# Reviewing a helical minibinder against an I42 family protease inhibitor

The binder covers a largely nonpolar surface formed by strands, a short helix and nearby loops. The target is a protease inhibitor I42 family protein from a Chloroflexota bacterium, possibly a single domain of it. All structures and outcomes here are computed predictions, untested by experiment.

Target sequence: MRWVWLVLALLGLSWAGGCTTDNTPPALVLGPDDDQSEISLQVGQVLEVHLPANPTTGYTWLVKEGAPGPVVLVAEPGFTPEAQRLGAGGTLILRFRAVTPGETRVRLVYQRPWETGEPEEDFEFRVIVR

Starting binder, 78 residues: QTIESLFLEFQSLANEFEANGLDEEYFLGMQDAFEKMNDRAEDVLESEDEEYRERFMKFHGYMWLKYIQASNEYYASQ

Predicted complex (target, then binder):
């Protein structure tokens, strides 16, 4: 009787995948040098894209292609200034989450959204979500 | 229009944008308010009032980040 309970408890423990300390990898970080790269994510994994930006210019990094899809933008963007003065540039942080298995090419463009013509910069990468 | 008033206007427009299904009129209002705040940057750089510069940086920084988020949401919905 009591040993049957112990066996069920052990089986239950072996069944408990996906706990709060599970195997979801830490956030993957891309920087400006990772343009044209290919990356792999697991479902639930966060991707941070760190890109140069200057808040005083009115320019924004916009997702042009590839999301929403296997990855989606999540959370508010972050910004880390290089200096504590107006006109200083810094690093914009865009966060994506892998939400479904699949492959996509994400393209970001640096432009003012209301202006036509060629973007000031672009950044792209291929992502494989497993 | 003061930077505080412009910031509050932007916040109100951002809330309405989200509440009304990413409505274009509210998005364009956010864009206009952000452009007006951004136009203040040169005058702020010339100001000797440190507290004024600090308030501007906080308001403008919030508006910039929120505008990026709203822009990406809006254009993804098109």

The binder's third helix lies across the target's Pro55, Thr60, Pro77, Phe79 and Leu92, while its second helix reaches target Gly58 and Trp114. Both touch the target's Leu86 loop. Each variant is compared with the working design, the best so far, which changes only when a replacement is carried forward.

## Methionine 57 to glutamate

With methionine 57 changed to glutamate, predicted binding is maintained. Glu57, on the third helix, touches target Leu86 as methionine does, presumably through its methylene groups. The salt bridge from binder Lys66 to target Glu76 disappears at no evident net cost. The working design keeps Met57.

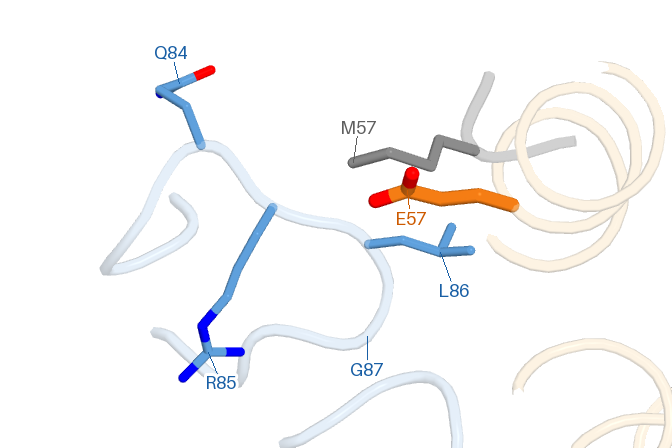
Methionine 57 to glutamate near target Arg85 and Leu86, with the old side chain gray, the new one orange and target residues blue. Only one of the repeated predictions is pictured each time, with dashes for its possible hydrogen bonds; the text counts only contacts that most of the models share.

## Leucine 65 to methionine

Applied to the working design, leucine 65 to methionine disfavors predicted binding. Leu65, on the third helix, rests against target Pro77 and Phe79, whereas the variant cannot be placed reliably. Both side chains are nonpolar, so leucine's compact, branched shape may matter. Leu65 stays.

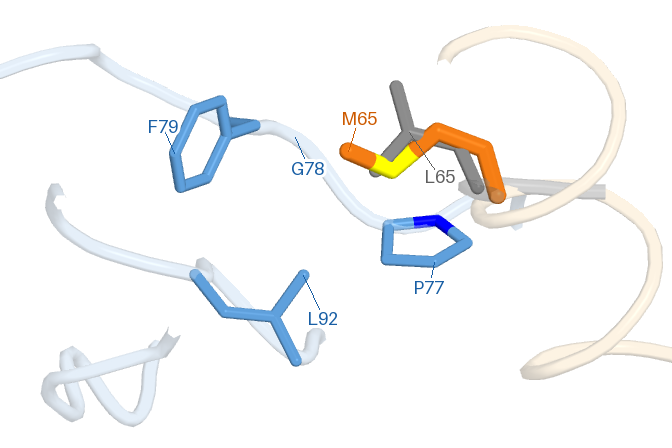
Leucine 65 to methionine beside target Pro77, Phe79 and Leu92.

## Isoleucine 68 to glutamate

The binder bearing isoleucine 68 to glutamate falls far below the working design in predicted binding. Ile68 sits on the third helix among target Thr60, Pro77 and Leu92, and with glutamate no dependable complex emerges. Burying a carboxylate in these mostly nonpolar surroundings is probably costly. Ile68 stays.

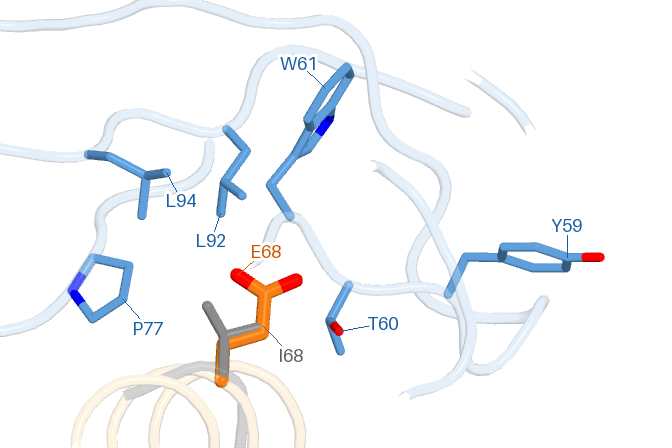
Isoleucine 68 to glutamate, laid onto the earlier design's pose, with target Thr60, Pro77 and Leu92.

## Glycine 61 to isoleucine

In the glycine 61 to isoleucine variant, modelled recognition of the target is far better. Glycine makes no lasting contact, while Ile61 reaches target Pro55. The side chain likely fills a nonpolar gap, and removing a flexible glycine may also steady the third helix. Ile61 is carried forward.

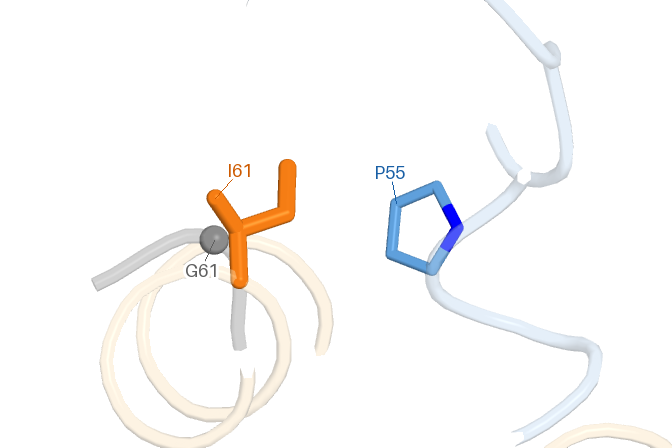
Glycine 61 to isoleucine beside target Pro55.

## Glutamate 35 to alanine and isoleucine 68 to tryptophan

Glutamate 35 to alanine and isoleucine 68 to tryptophan come together, and predicted binding worsens sharply. Ala35, on the second helix, still touches target Trp114. Trp68 keeps target Thr60 and Pro77, trades Leu92 for Leu73 and Leu94, and hydrogen bonds to the target's Trp61 backbone. Neighboring contacts shift, suggesting that the bulky ring displaces the helix, but either replacement could be responsible. Neither is kept.

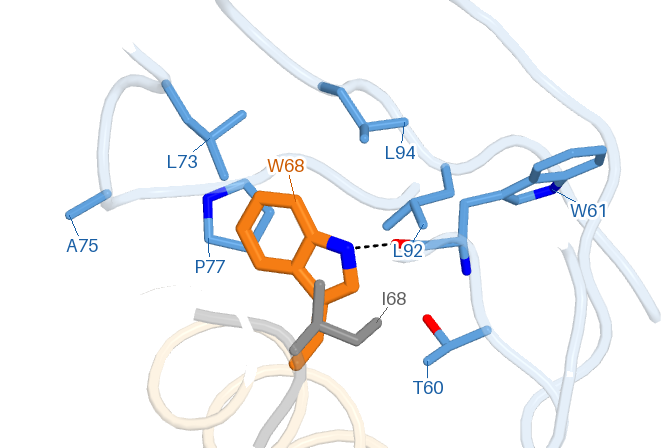
Isoleucine 68 to tryptophan among target Thr60, Trp61, Leu73, Pro77, Leu92 and Leu94.

## Glutamate 18 to aspartate

With glutamate 18 changed to aspartate, binding is expected to hold. Neither side chain engages the target consistently from this position on the first helix, so shortening it has little to disturb. Glu18 stays.

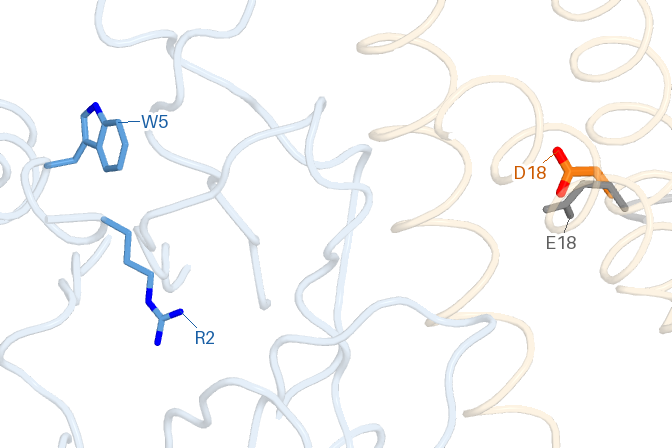
Glutamate 18 to aspartate, shown with target Arg2 and Trp5.

## Methionine 57 to leucine

Methionine 57 to leucine is predicted to be binding-neutral. Leucine preserves the contact with target Leu86, though binder Tyr67 loses target Thr60. With methionine, glutamate and leucine performing alike, this position appears undemanding. Met57 stays.

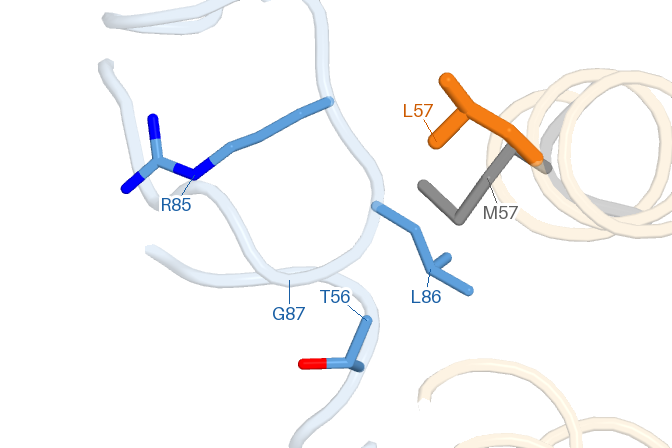
Methionine 57 to leucine near target Thr56 and Leu86.

## Tryptophan 64 to histidine

The binder bearing tryptophan 64 to histidine greatly underperforms the working design in predicted binding. Trp64, on the third helix, contacts target Ala53, Asn54, Pro55, Phe79 and Leu92 and hydrogen bonds to the target's Tyr59 backbone. Histidine retains only Pro55, instead touching and hydrogen bonding to target Thr60, and binder Ile61 loses Pro55. The smaller, more polar ring probably leaves a pocket underfilled. Trp64 stays.

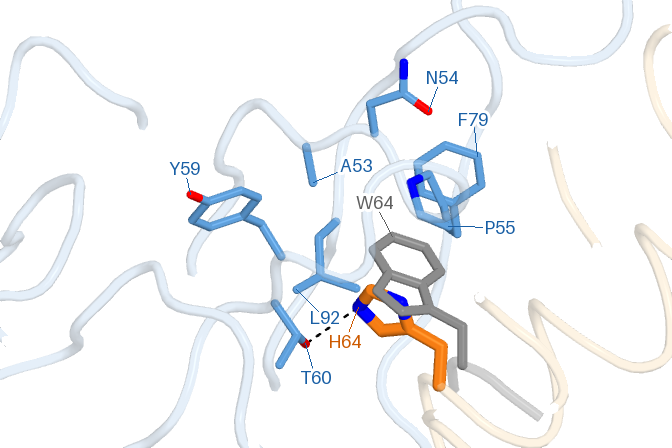
Tryptophan 64 to histidine among target Ala53, Pro55, Tyr59, Thr60, Phe79 and Leu92.

## Glutamine 31 to tryptophan and asparagine 72 to lysine

In the variant combining glutamine 31 to tryptophan and asparagine 72 to lysine, computed recognition is far poorer. Gln31, on the second helix, touches target Pro113 and Trp114. Asn72, on the third, lies against target Leu62, Val63 and Leu73 and hydrogen bonds to the Val63 backbone. The variant's placement is uncertain, so crowding by tryptophan and loss of the amide's hydrogen bond are only possible explanations. Neither replacement is kept.

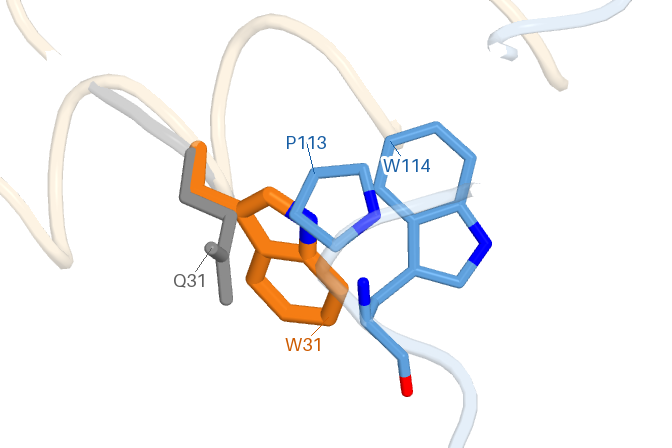
Glutamine 31 to tryptophan, laid onto the earlier design's pose, with target Pro113 and Trp114.

## Tyrosine 67 to phenylalanine

For tyrosine 67 to phenylalanine, the prediction is that binding improves. Both rings meet target Thr60 and Pro113 from the third helix, so the contacts do not explain the gain. One possibility is that the tyrosine hydroxyl is partly buried without a good partner. Phe67 is carried forward.

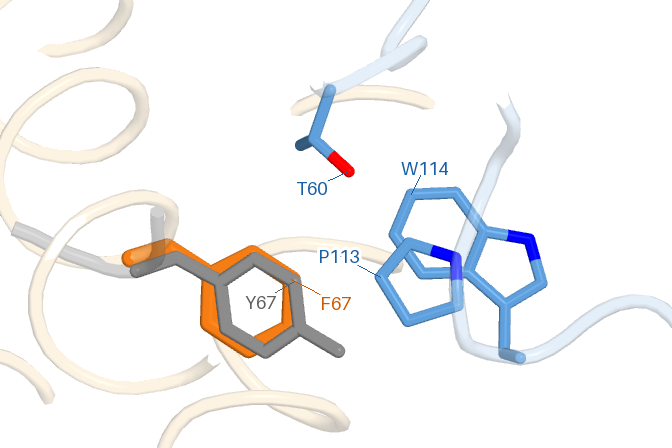
Tyrosine 67 to phenylalanine near target Thr60, Pro113 and Trp114.

## Leucine 65 to aspartate and lysine 66 to methionine

With leucine 65 changed to aspartate and lysine 66 to methionine, predicted binding is greatly reduced. In the working design, Leu65 covers target Pro77 and Phe79, while Lys66 only grazes target Glu76. The variant has no trustworthy binding arrangement. A charge against those nonpolar rings is a plausible cause, although the replacements are not separated. Both are dropped.

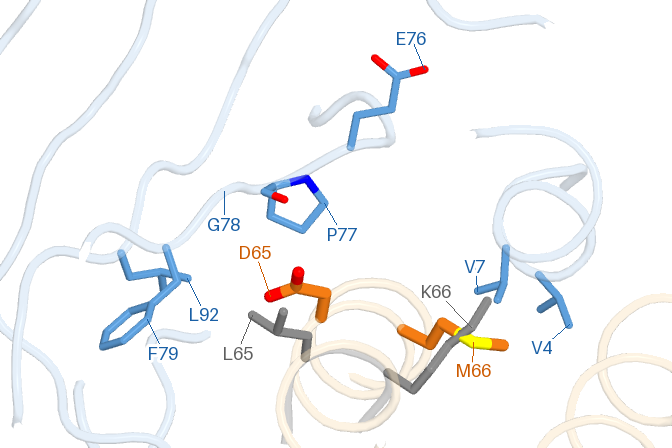
Leucine 65 to aspartate and lysine 66 to methionine, with target Glu76, Pro77 and Phe79.

## Asparagine 38 to threonine and phenylalanine 56 to histidine

Applied together, asparagine 38 to threonine and phenylalanine 56 to histidine favor predicted binding. On the second helix, Asn38 hydrogen bonds to the target's Gly58 backbone, whereas Thr38 nestles against Gly58 and target Trp114. On the third, His56 gives up phenylalanine's contact with target Leu86.

Binder Gln31 gains target Pro113, and binder Phe34 gains target Thr60 and Pro113, while some other third-helix contacts lapse. The second helix may be seating more closely, but neither replacement can be credited alone. Both are carried forward.

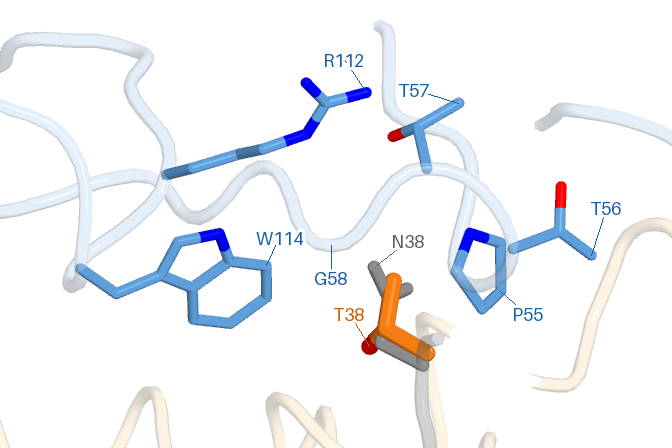
Asparagine 38 to threonine near target Thr56, Gly58 and Trp114.

## Arginine 53 to glutamine and glutamate 54 to glutamine

The binder bearing arginine 53 to glutamine and glutamate 54 to glutamine performs like the working design in predicted binding. Both original third-helix residues touch target Leu86. Gln53 keeps that contact, while Gln54 instead hydrogen bonds to the target's Gln84 backbone. The charged pair seems dispensable, but the working design is unchanged.

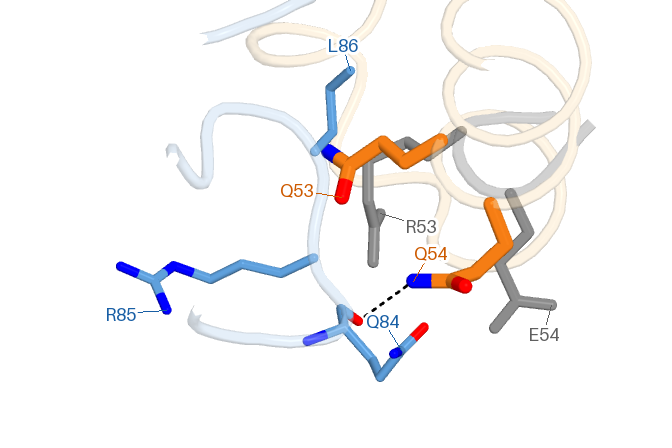
Arginine 53 and glutamate 54 to glutamine, beside target Gln84, Arg85 and Leu86.

## Tyrosine 75 to arginine

In the tyrosine 75 to arginine variant, modelled recognition is poorer. Tyr75, late in the third helix, leans on target Leu62. Arginine loses that contact and brings its positive charge near target Lys64, and binder Asn72 loses its hydrogen bond to the target's Trp61 backbone. Repulsion and lost packing may both contribute. Tyr75 stays.

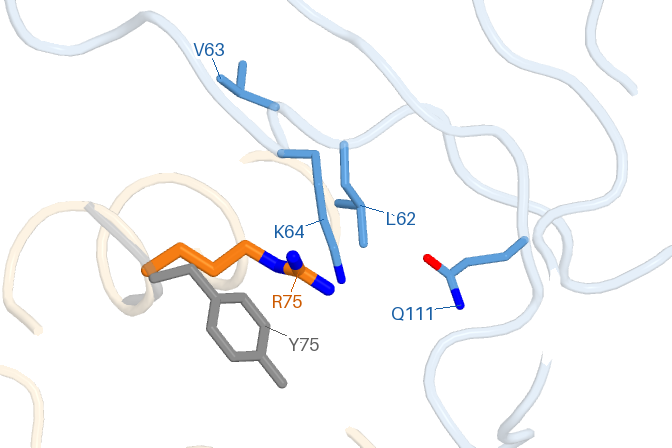
Tyrosine 75 to arginine near target Leu62 and Lys64.

## Alanine 76 to methionine

When alanine 76 becomes methionine, predicted binding worsens. Ala76 touches target Pro68, and methionine extends to target Ala67 and Leu73 as well. However, binder Phe34 loses target Thr60 and Pro113. Extra bulk at this end of the third helix may tilt the binder enough to loosen the second. Ala76 stays.

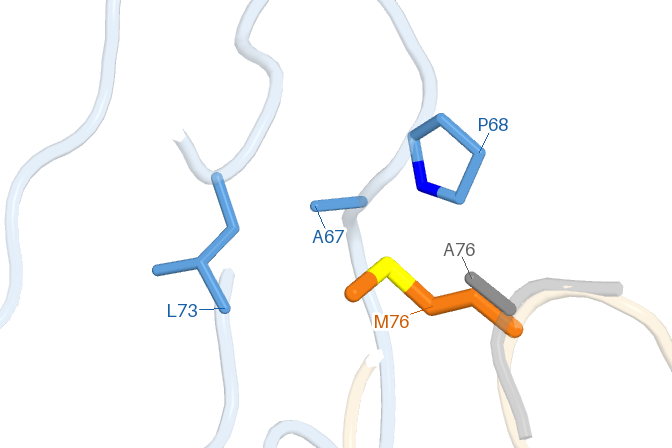
Alanine 76 to methionine beside target Ala67, Pro68 and Leu73.

## Lysine 66 to leucine and tyrosine 75 to tryptophan

With lysine 66 changed to leucine and tyrosine 75 to tryptophan, binding is expected to weaken greatly. In this working design, Lys66 forms a salt bridge with target Glu76 and Tyr75 contacts target Leu62. Neither new side chain holds a contact with the target. Either loss could contribute, though the bridge vanishes without net penalty in the earlier Glu57 variant. Both replacements are dropped.

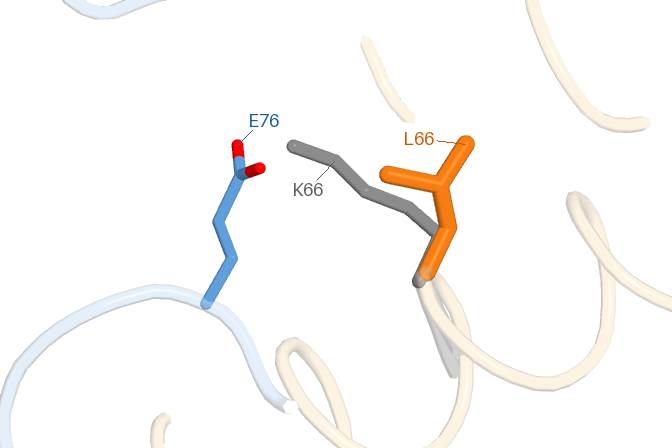
Lysine 66 to leucine beside target Glu76.

## Glutamate 35 to aspartate

Applied to the working design, glutamate 35 to aspartate disfavors predicted binding. Aspartate still touches target Trp114, but binder Gln31 loses target Pro113, and binder Phe34 loses both Pro113 and target Thr60. Since the charge is unchanged, shorter reach or aspartate's weaker helix preference may be unsettling the second helix. Glu35 stays.

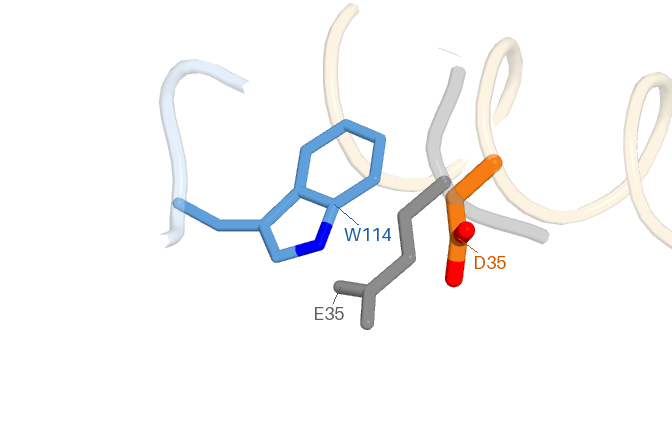
Glutamate 35 to aspartate beside target Trp114.

## Glutamate 35 to lysine

The binder bearing glutamate 35 to lysine matches the working design in predicted binding. Lysine also lies against target Trp114, and the neighboring second-helix contacts survive. Set beside the aspartate result, this suggests that a long, helix-compatible side chain matters more than the sign of its charge. Glu35 stays.

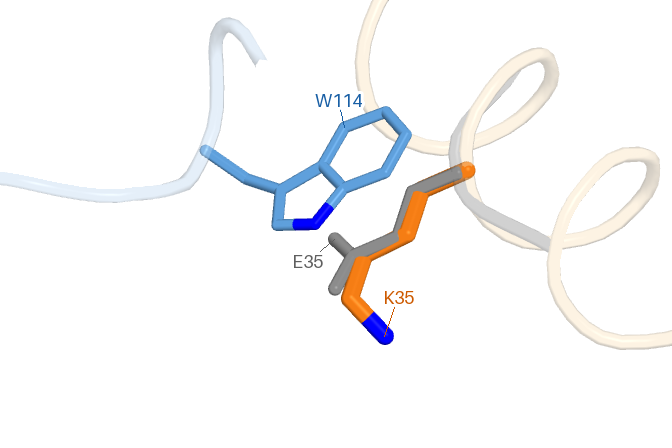
Glutamate 35 to lysine beside target Trp114.

## The resulting design and what the target wants

The best design carries glycine 61 to isoleucine, tyrosine 67 to phenylalanine, asparagine 38 to threonine and phenylalanine 56 to histidine. It is predicted to bind far better than the starting binder, with a confidently modelled interface.

Final sequence: QTIESLFLEFQSLANEFEANGLDEEYFLGMQDAFEKMTDRAEDVLESEDEEYRERHMKFHIYMWLKFIQASNEYYASQ

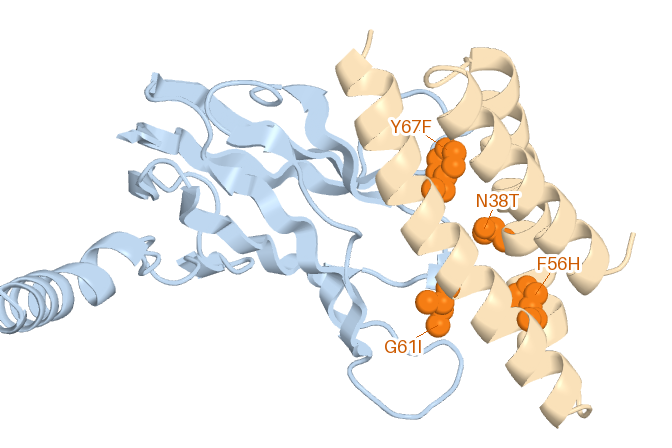
The whole final complex, with the target pale blue, the binder pale orange and the side chains that differ from the start as orange spheres.

The predictions favor a closely fitted nonpolar face on the binder's third helix. Trp64 provides a large ring among target Ala53, Pro55, Phe79 and Leu92, plus a hydrogen bond to the target's Tyr59 backbone. Around it, branched aliphatic side chains are preferred: Ile61 against target Pro55, Leu65 against target Pro77 and Phe79, and Ile68 among target Thr60, Pro77 and Leu92. Binder position 67 favors phenylalanine over tyrosine beside target Pro113.

Farther along, the predictions support keeping binder Tyr75 on target Leu62 and a small Ala76 by target Pro68. Binder Asn72, which hydrogen bonds to the target's Trp61 and Val63 backbone, and Lys66, which pairs with target Glu76, are prudent to retain, though neither is tested alone. On the second helix, the better models seat Phe34 and Thr38 against target Gly58 and Trp114, with a long side chain of either charge at position 35. Thr38 is supported only in combination with His56. Binder positions 18, 53, 54 and 57 tolerate the replacements tried.

The predictions disfavor charge within the nonpolar center, a smaller ring at binder position 64, methionine at 65 or 76, aspartate at 35 and arginine at 75 near target Lys64. Added bulk appears useful where it fills a gap, and best avoided where its new contacts come at the expense of the existing fit.